# Side-chain choices in a minibinder for GrpE

How can a small protein cover an oily surface while accommodating the charges around it? This site on GrpE, the nucleotide exchange factor for the chaperone DnaK in Gammaproteobacteria, poses that problem: its helices display leucines and phenylalanines among glutamates and lysines. The binder has 63 residues and meets it with two helices and a connecting loop.

Target sequence: MSNAEKEKEMAQAEDAAVETSMDEACVEELAEDTDLADEVVKLTQEKDALFQRLLASEADMQNLRRRTEIDLANAHKFALEKFVKELLPCIDALEFEINALEKQENLSEELVKFKEGSELTYRMLLNAVEKFGVKQVRPMGEMLNPEFHQAITMIPNTGKPSNEIVDVVQTGYTLNDRLVRAAQVVVAQ

Starting binder sequence: SEYDVYANMIELLDGALAFILEMGDDNPEYALSEEEKQEYREKFGGLMELAKEAMEILDRMAQ

All structures and binding changes here are computed by a model, not measured. Each variant is made from the working design, the best one so far, and compared with it. Mutations always refer to the binder.

## Phe44→Met

What happens when flexible methionine replaces an aromatic ring in the binder's second helix?

Result: Phe44→Met is predicted to be deleterious. Phe44 rests against target Cys90 in the starting design, whereas the variant cannot be placed reliably, leaving its contacts unknown. The rigid ring may supply a shape that methionine does not hold.

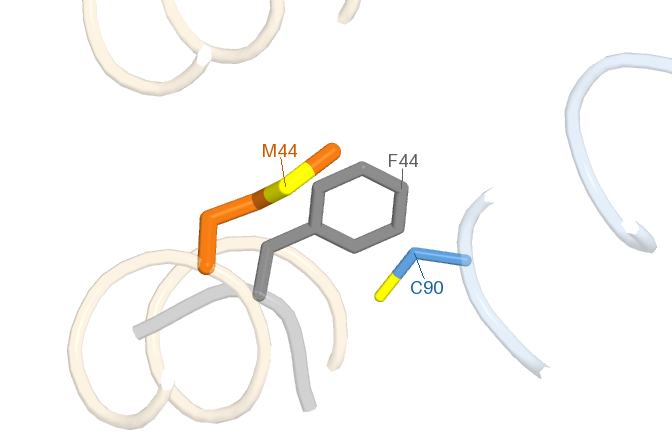
Phe44→Met beside target Cys90, with the old side chain in gray, the new one in orange and the target's residues in blue. The close-ups each come from a single predicted structure, whose polar contacts are dashed; the text goes by what most predictions agree on, which may be fewer bonds.

## Ala51→Ile

Position 51, in the second helix, faces an aromatic target residue. How does a larger hydrophobic side chain fare there?

Result: Ala51→Ile underperforms the working design in silico. Alanine's methyl group touches target Phe83, and no dependable arrangement emerges with isoleucine. One reasonable inference is that the helix lies too close to the ring to admit a branched side chain.

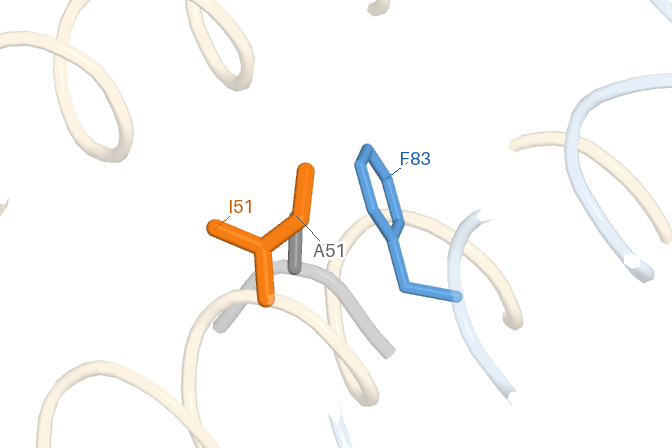
Ala51→Ile, shown with target Phe83.

## Leu50→Trp

What is the effect of putting tryptophan's broad ring at the neighboring position?

Result: Leu50→Trp makes the design less likely to bind, by the model. Leu50 lies against target Lys82 and Glu86, whose side chains offer nonpolar carbons beneath their charged tips. The variant's placement is uncertain, so excess bulk is only a possible explanation.

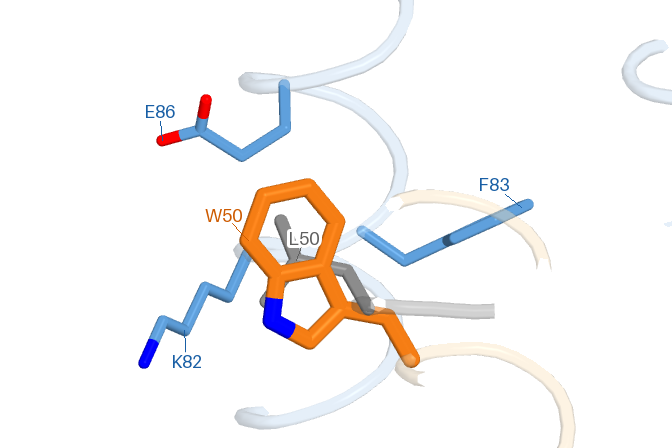
Leu50→Trp near target Lys82, Phe83 and Glu86.

## Ile20→Arg

How does the design respond when a hydrophobic residue in the first helix becomes long and positively charged?

Result: Ile20→Arg is predicted to be strongly beneficial. Isoleucine only grazes target Leu94 and Glu97, while arginine forms a salt bridge with Glu97. Its reach and complementary charge probably account for the gain, although binder Leu13 also shifts from target Leu125 to Phe83. This variant becomes the working design.

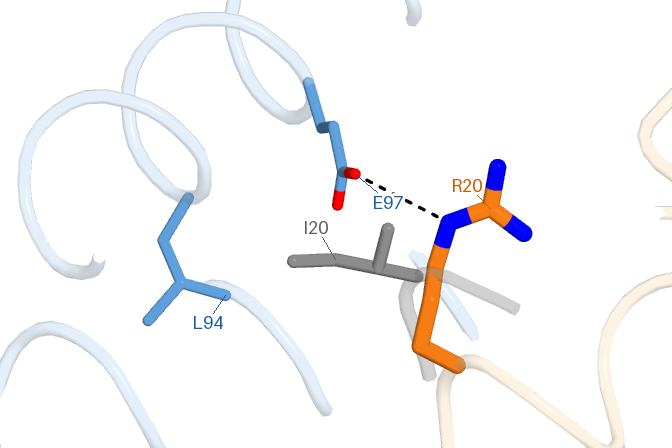
Ile20→Arg with target Leu94 and Glu97.

## Ala51→Leu

With Arg20 in place, what does leucine do at position 51?

Result: Ala51→Leu underperforms by a wide margin in silico. Alanine's contact with target Phe83 gives way to a complex too uncertain to interpret. Leucine suits helices better than isoleucine does, yet both fall behind alanine, which suggests that size is their shared difficulty.

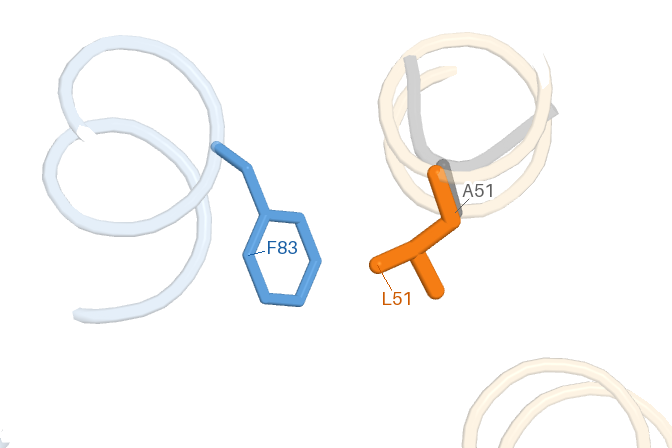
Ala51→Leu next to target Phe83.

## Leu58→Pro

What follows from placing proline near the end of the second helix?

Result: Leu58→Pro is predicted to be deleterious. Leucine only brushes target His76; proline contacts target Leu72, and its backbone hydrogen-bonds to His76. Contacts also shift along the first helix, where binder Tyr6 gains target Leu80 and binder Val5 loses target Lys131. Proline lacks the amide hydrogen that helices rely on, so distortion may outweigh the new contacts.

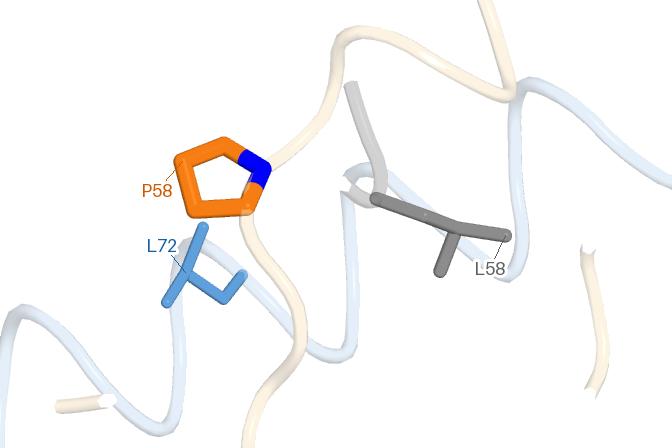
Leu58→Pro near target Leu72, with the old binder laid onto the new pose.

## Glu2→Leu

At the start of the first helix, what comes of exchanging an acidic side chain for a nonpolar one?

Result: With Glu2→Leu, the design is far less likely to bind, by the model. Glu2 hydrogen-bonds to target His76 and lies against both His76 and Phe132. The leucine variant yields no trustworthy geometry. A polar side chain may suit this helix end, but this comparison cannot show that the hydrogen bond itself matters.

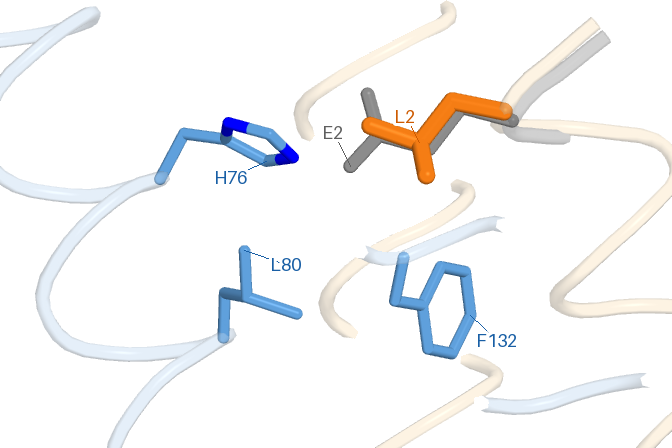
Glu2→Leu among target His76, Leu80 and Phe132.

## Leu47→Arg

Position 47, in the second helix, lies near a target glutamate. How does arginine fare here?

Result: Leu47→Arg is predicted to be strongly deleterious. Leucine nestles among target Phe83, Glu86, Leu87 and Cys90, and the model cannot settle on a bound position for the variant. Despite the nearby acid, this patch is largely nonpolar, so arginine probably sacrifices packing and brings a charge that is costly to bury.

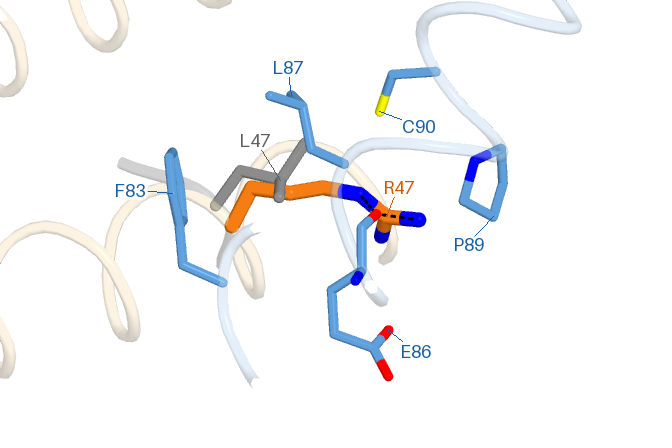
Leu47→Arg with target Phe83, Glu86, Leu87, Pro89 and Cys90.

## Arg20→Tyr

What changes when position 20 carries an aromatic ring?

Result: Arg20→Tyr greatly underperforms the working design in silico. Tyrosine settles against target Leu94 and Phe114, but the salt bridge to Glu97 disappears. Farther away, binder Tyr6 replaces Glu2 as the hydrogen-bond partner of target His76. Since both isoleucine and tyrosine trail arginine, charge pairing appears more valuable here than hydrophobic contact. Arg20 stays.

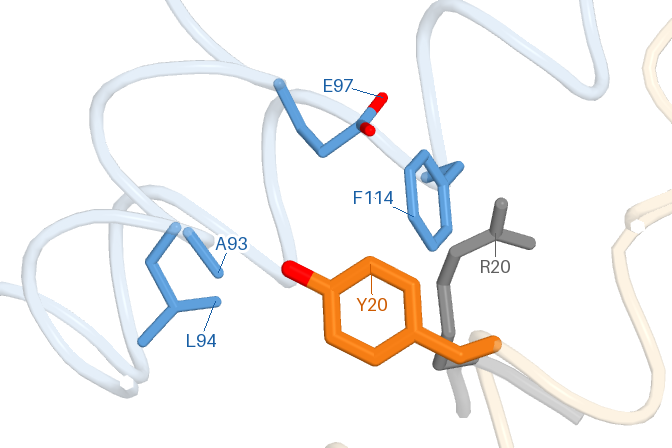
Arg20→Tyr beside target Ala93, Leu94, Glu97 and Phe114.

## Glu22→Lys

What does reversing a charge at position 22 of the first helix do?

Result: Glu22→Lys is predicted to be neutral. Neither side chain keeps a consistent contact with the target, which probably explains why the sign of the charge matters so little. The working design keeps glutamate.

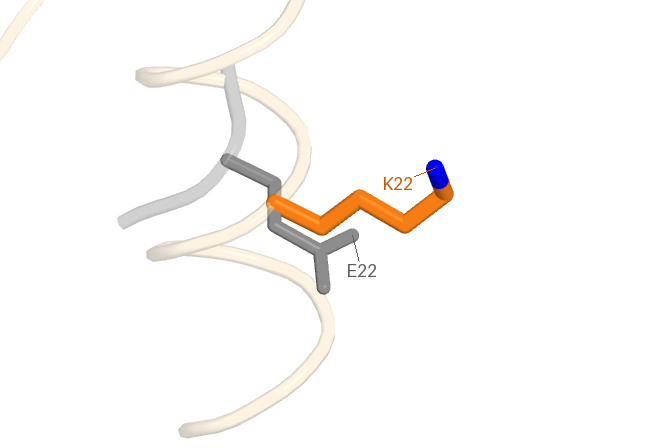
Glu22→Lys, with no target residue close enough to be drawn.

## Glu2→His

How does histidine, both polar and aromatic, compare with glutamate at position 2?

Result: Glu2→His leaves the design about as likely to bind, by the model. Histidine still touches target Phe132 but gives up His76. Binder Met61 also loses that target histidine, while binder Tyr6 gains a hydrogen bond to it. Glutamate's own hydrogen bond thus seems replaceable, and the contrast with leucine suggests a preference for polarity. The mutation is not carried forward.

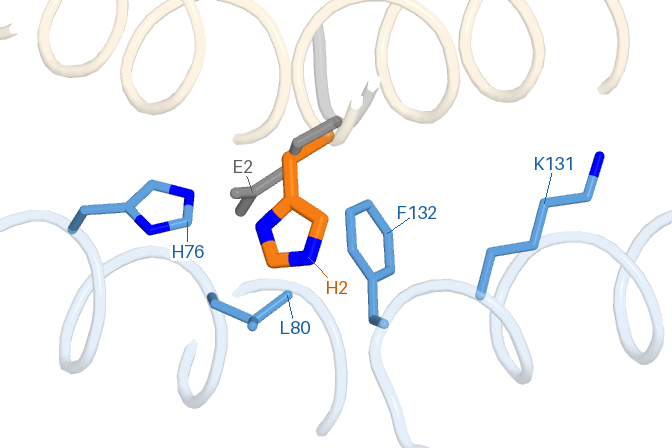
Glu2→His with target His76, Leu80, Lys131 and Phe132.

## Phe19→Tyr

What is the effect of adding a hydroxyl group to this ring in the first helix?

Result: Phe19→Tyr performs on a par with the working design in silico. Phenylalanine meets target Phe114 and Gly117, and tyrosine retains only Phe114. The preserved contact between aromatic rings may be what counts. Phe19 remains.

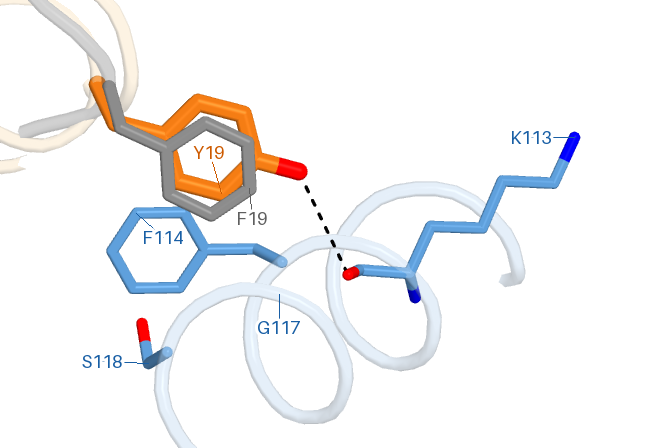
Phe19→Tyr near target Lys113, Phe114, Gly117 and Ser118.

## Ala16→Leu

Ala16 faces the target from the first helix. What happens when it grows to leucine?

Result: Ala16→Leu is predicted to be highly deleterious. Alanine scarcely reaches target Thr121, while leucine presses against both Thr121 and Leu94. The added contacts do not explain the loss. Possibly the larger side chain keeps the rest of the helix from seating well.

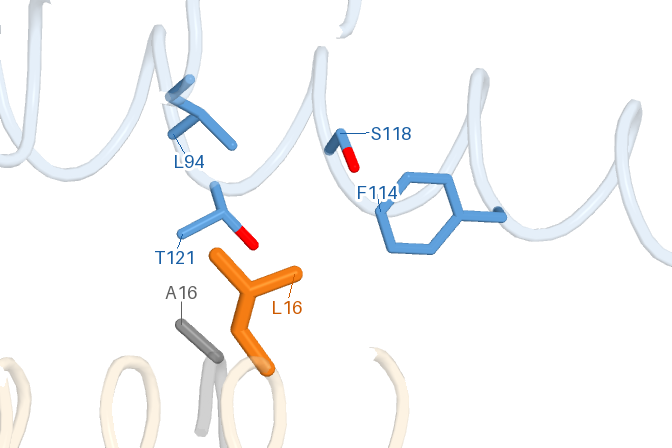
Ala16→Leu among target Leu94, Phe114, Ser118 and Thr121.

## Asn27→Arg

How does arginine fare in the binder's loop, close to another target glutamate?

Result: Asn27→Arg makes binding much less likely, by the model. Asparagine lies against target Leu111; arginine instead contacts target Glu110 and forms a salt bridge with it. That pairing alone would not suggest a loss. An exposed salt bridge may simply repay too little for the lost packing or for a change in loop shape.

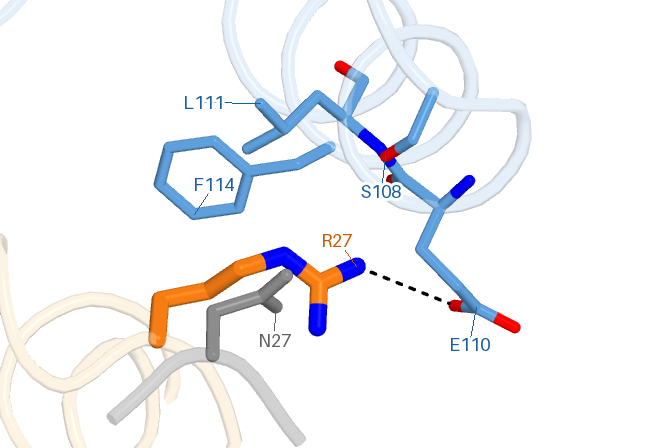
Asn27→Arg with target Ser108, Glu110, Leu111 and Phe114.

## Tyr30→Gln

What comes of replacing the loop's tyrosine with a smaller polar side chain?

Result: Tyr30→Gln is predicted to make little difference. Tyrosine touches target Leu101 and Leu111 and hydrogen-bonds to Gln104, whereas glutamine keeps only Leu111. Meanwhile, binder Arg20 adds packing against target Glu97, and binder Leu13 moves from target Phe83 to Leu125. These adjustments may offset the losses. The working design retains Tyr30.

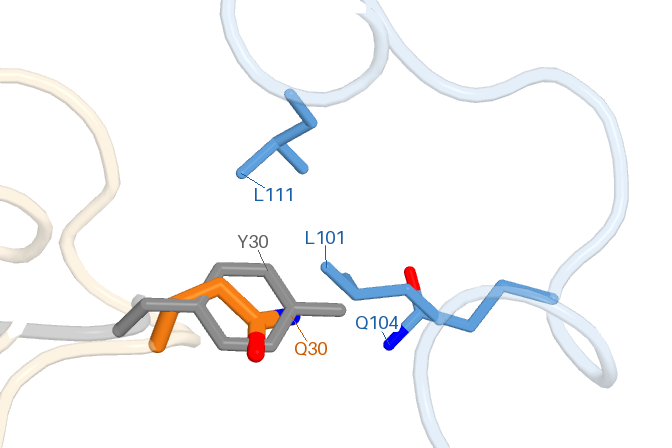
Tyr30→Gln beside target Leu101, Gln104 and Leu111.

## Met9→Ile

Position 9, in the first helix, sits in a hydrophobic patch of the target. How does a shorter, branched side chain compare?

Result: Met9→Ile outperforms the working design in silico. Both residues contact target Phe83, Leu87 and Ala128, but isoleucine trades Leu125 and Val129 for Phe132. Nearby, binder Ile10 gains target Phe83, and binder Leu13 leaves that ring for target Leu87 and Leu125. Binder Glu2 loses its packing against target His76. The benefit plausibly comes from a better fit across the whole patch, and Ile9 joins Arg20 in the working design.

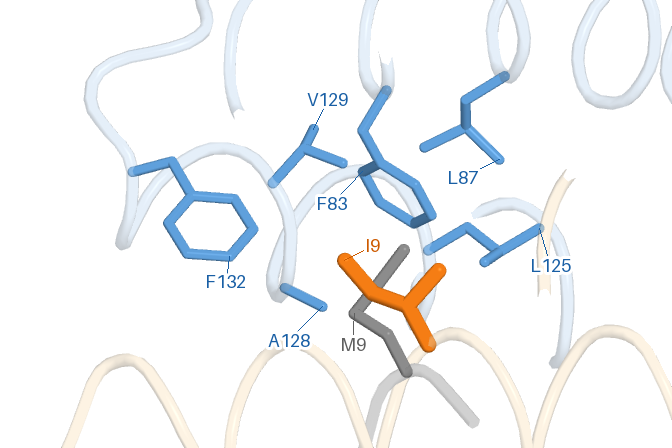
Met9→Ile among target Phe83, Leu87, Leu125, Ala128, Val129 and Phe132.

## Asp26→Glu

What does lengthening the acidic side chain at the end of the first helix do?

Result: Asp26→Glu is predicted to be neutral. Either residue places a negative charge near target Glu110, so any repulsion presumably persists. Binder Arg20 loses its packing against target Glu97 at no evident cost. Asp26 is kept.

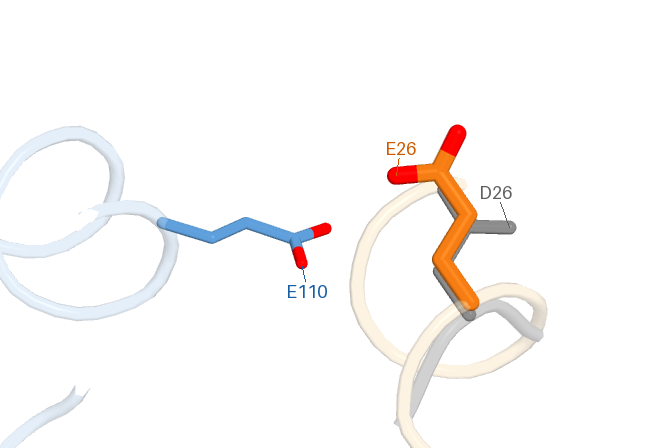
Asp26→Glu near target Glu110.

## What this target wants from a binder

The best design overall carries Met9→Ile + Ile20→Arg. It far outperforms the starting design in silico, and its interface is predicted with confidence.

Final binder sequence: SEYDVYANIIELLDGALAFRLEMGDDNPEYALSEEEKQEYREKFGGLMELAKEAMEILDRMAQ

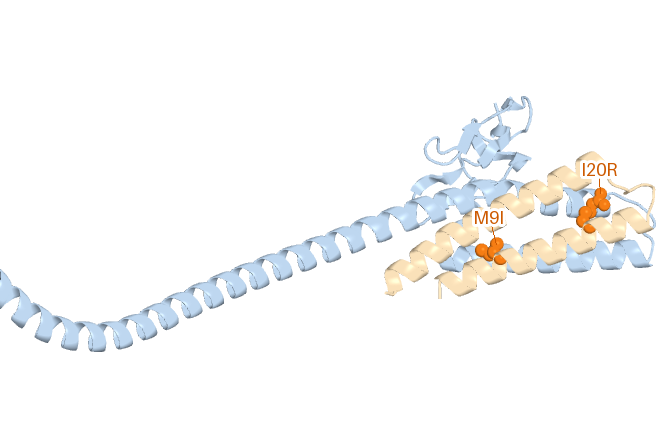
The whole final complex, with the target in pale blue, the binder in pale orange and the side chains from Met9→Ile + Ile20→Arg as orange spheres.

The predictions favor a closely fitted hydrophobic center. Binder Ile9, Leu13 and Leu47 gather around target Phe83, Leu87 and Leu125, while binder Val5 and Tyr6 help cover target Phe132. Isoleucine is preferred to methionine at position 9, and leucine to tryptophan at position 50. Phenylalanine is preferred to methionine at position 44, though that comparison applies to the starting design and its contact with target Cys90 is absent from the final one.

Beyond that center, the model favors arginine at binder position 20, paired with target Glu97. Either phenylalanine or tyrosine serves at position 19, against target Phe114. Position 2 appears to suit a polar residue, and position 27 does better with asparagine, which hydrogen-bonds to target Glu110 in the final complex. Binder positions 22, 26 and 30 tolerate the substitutions tried.

The predictions argue against enlarging binder Ala16 or Ala51, putting arginine in place of Leu47, or introducing proline at position 58. They also caution against judging a mutation by its new contacts alone: arginine forms a salt bridge at both positions 20 and 27, with opposite predicted effects on binding.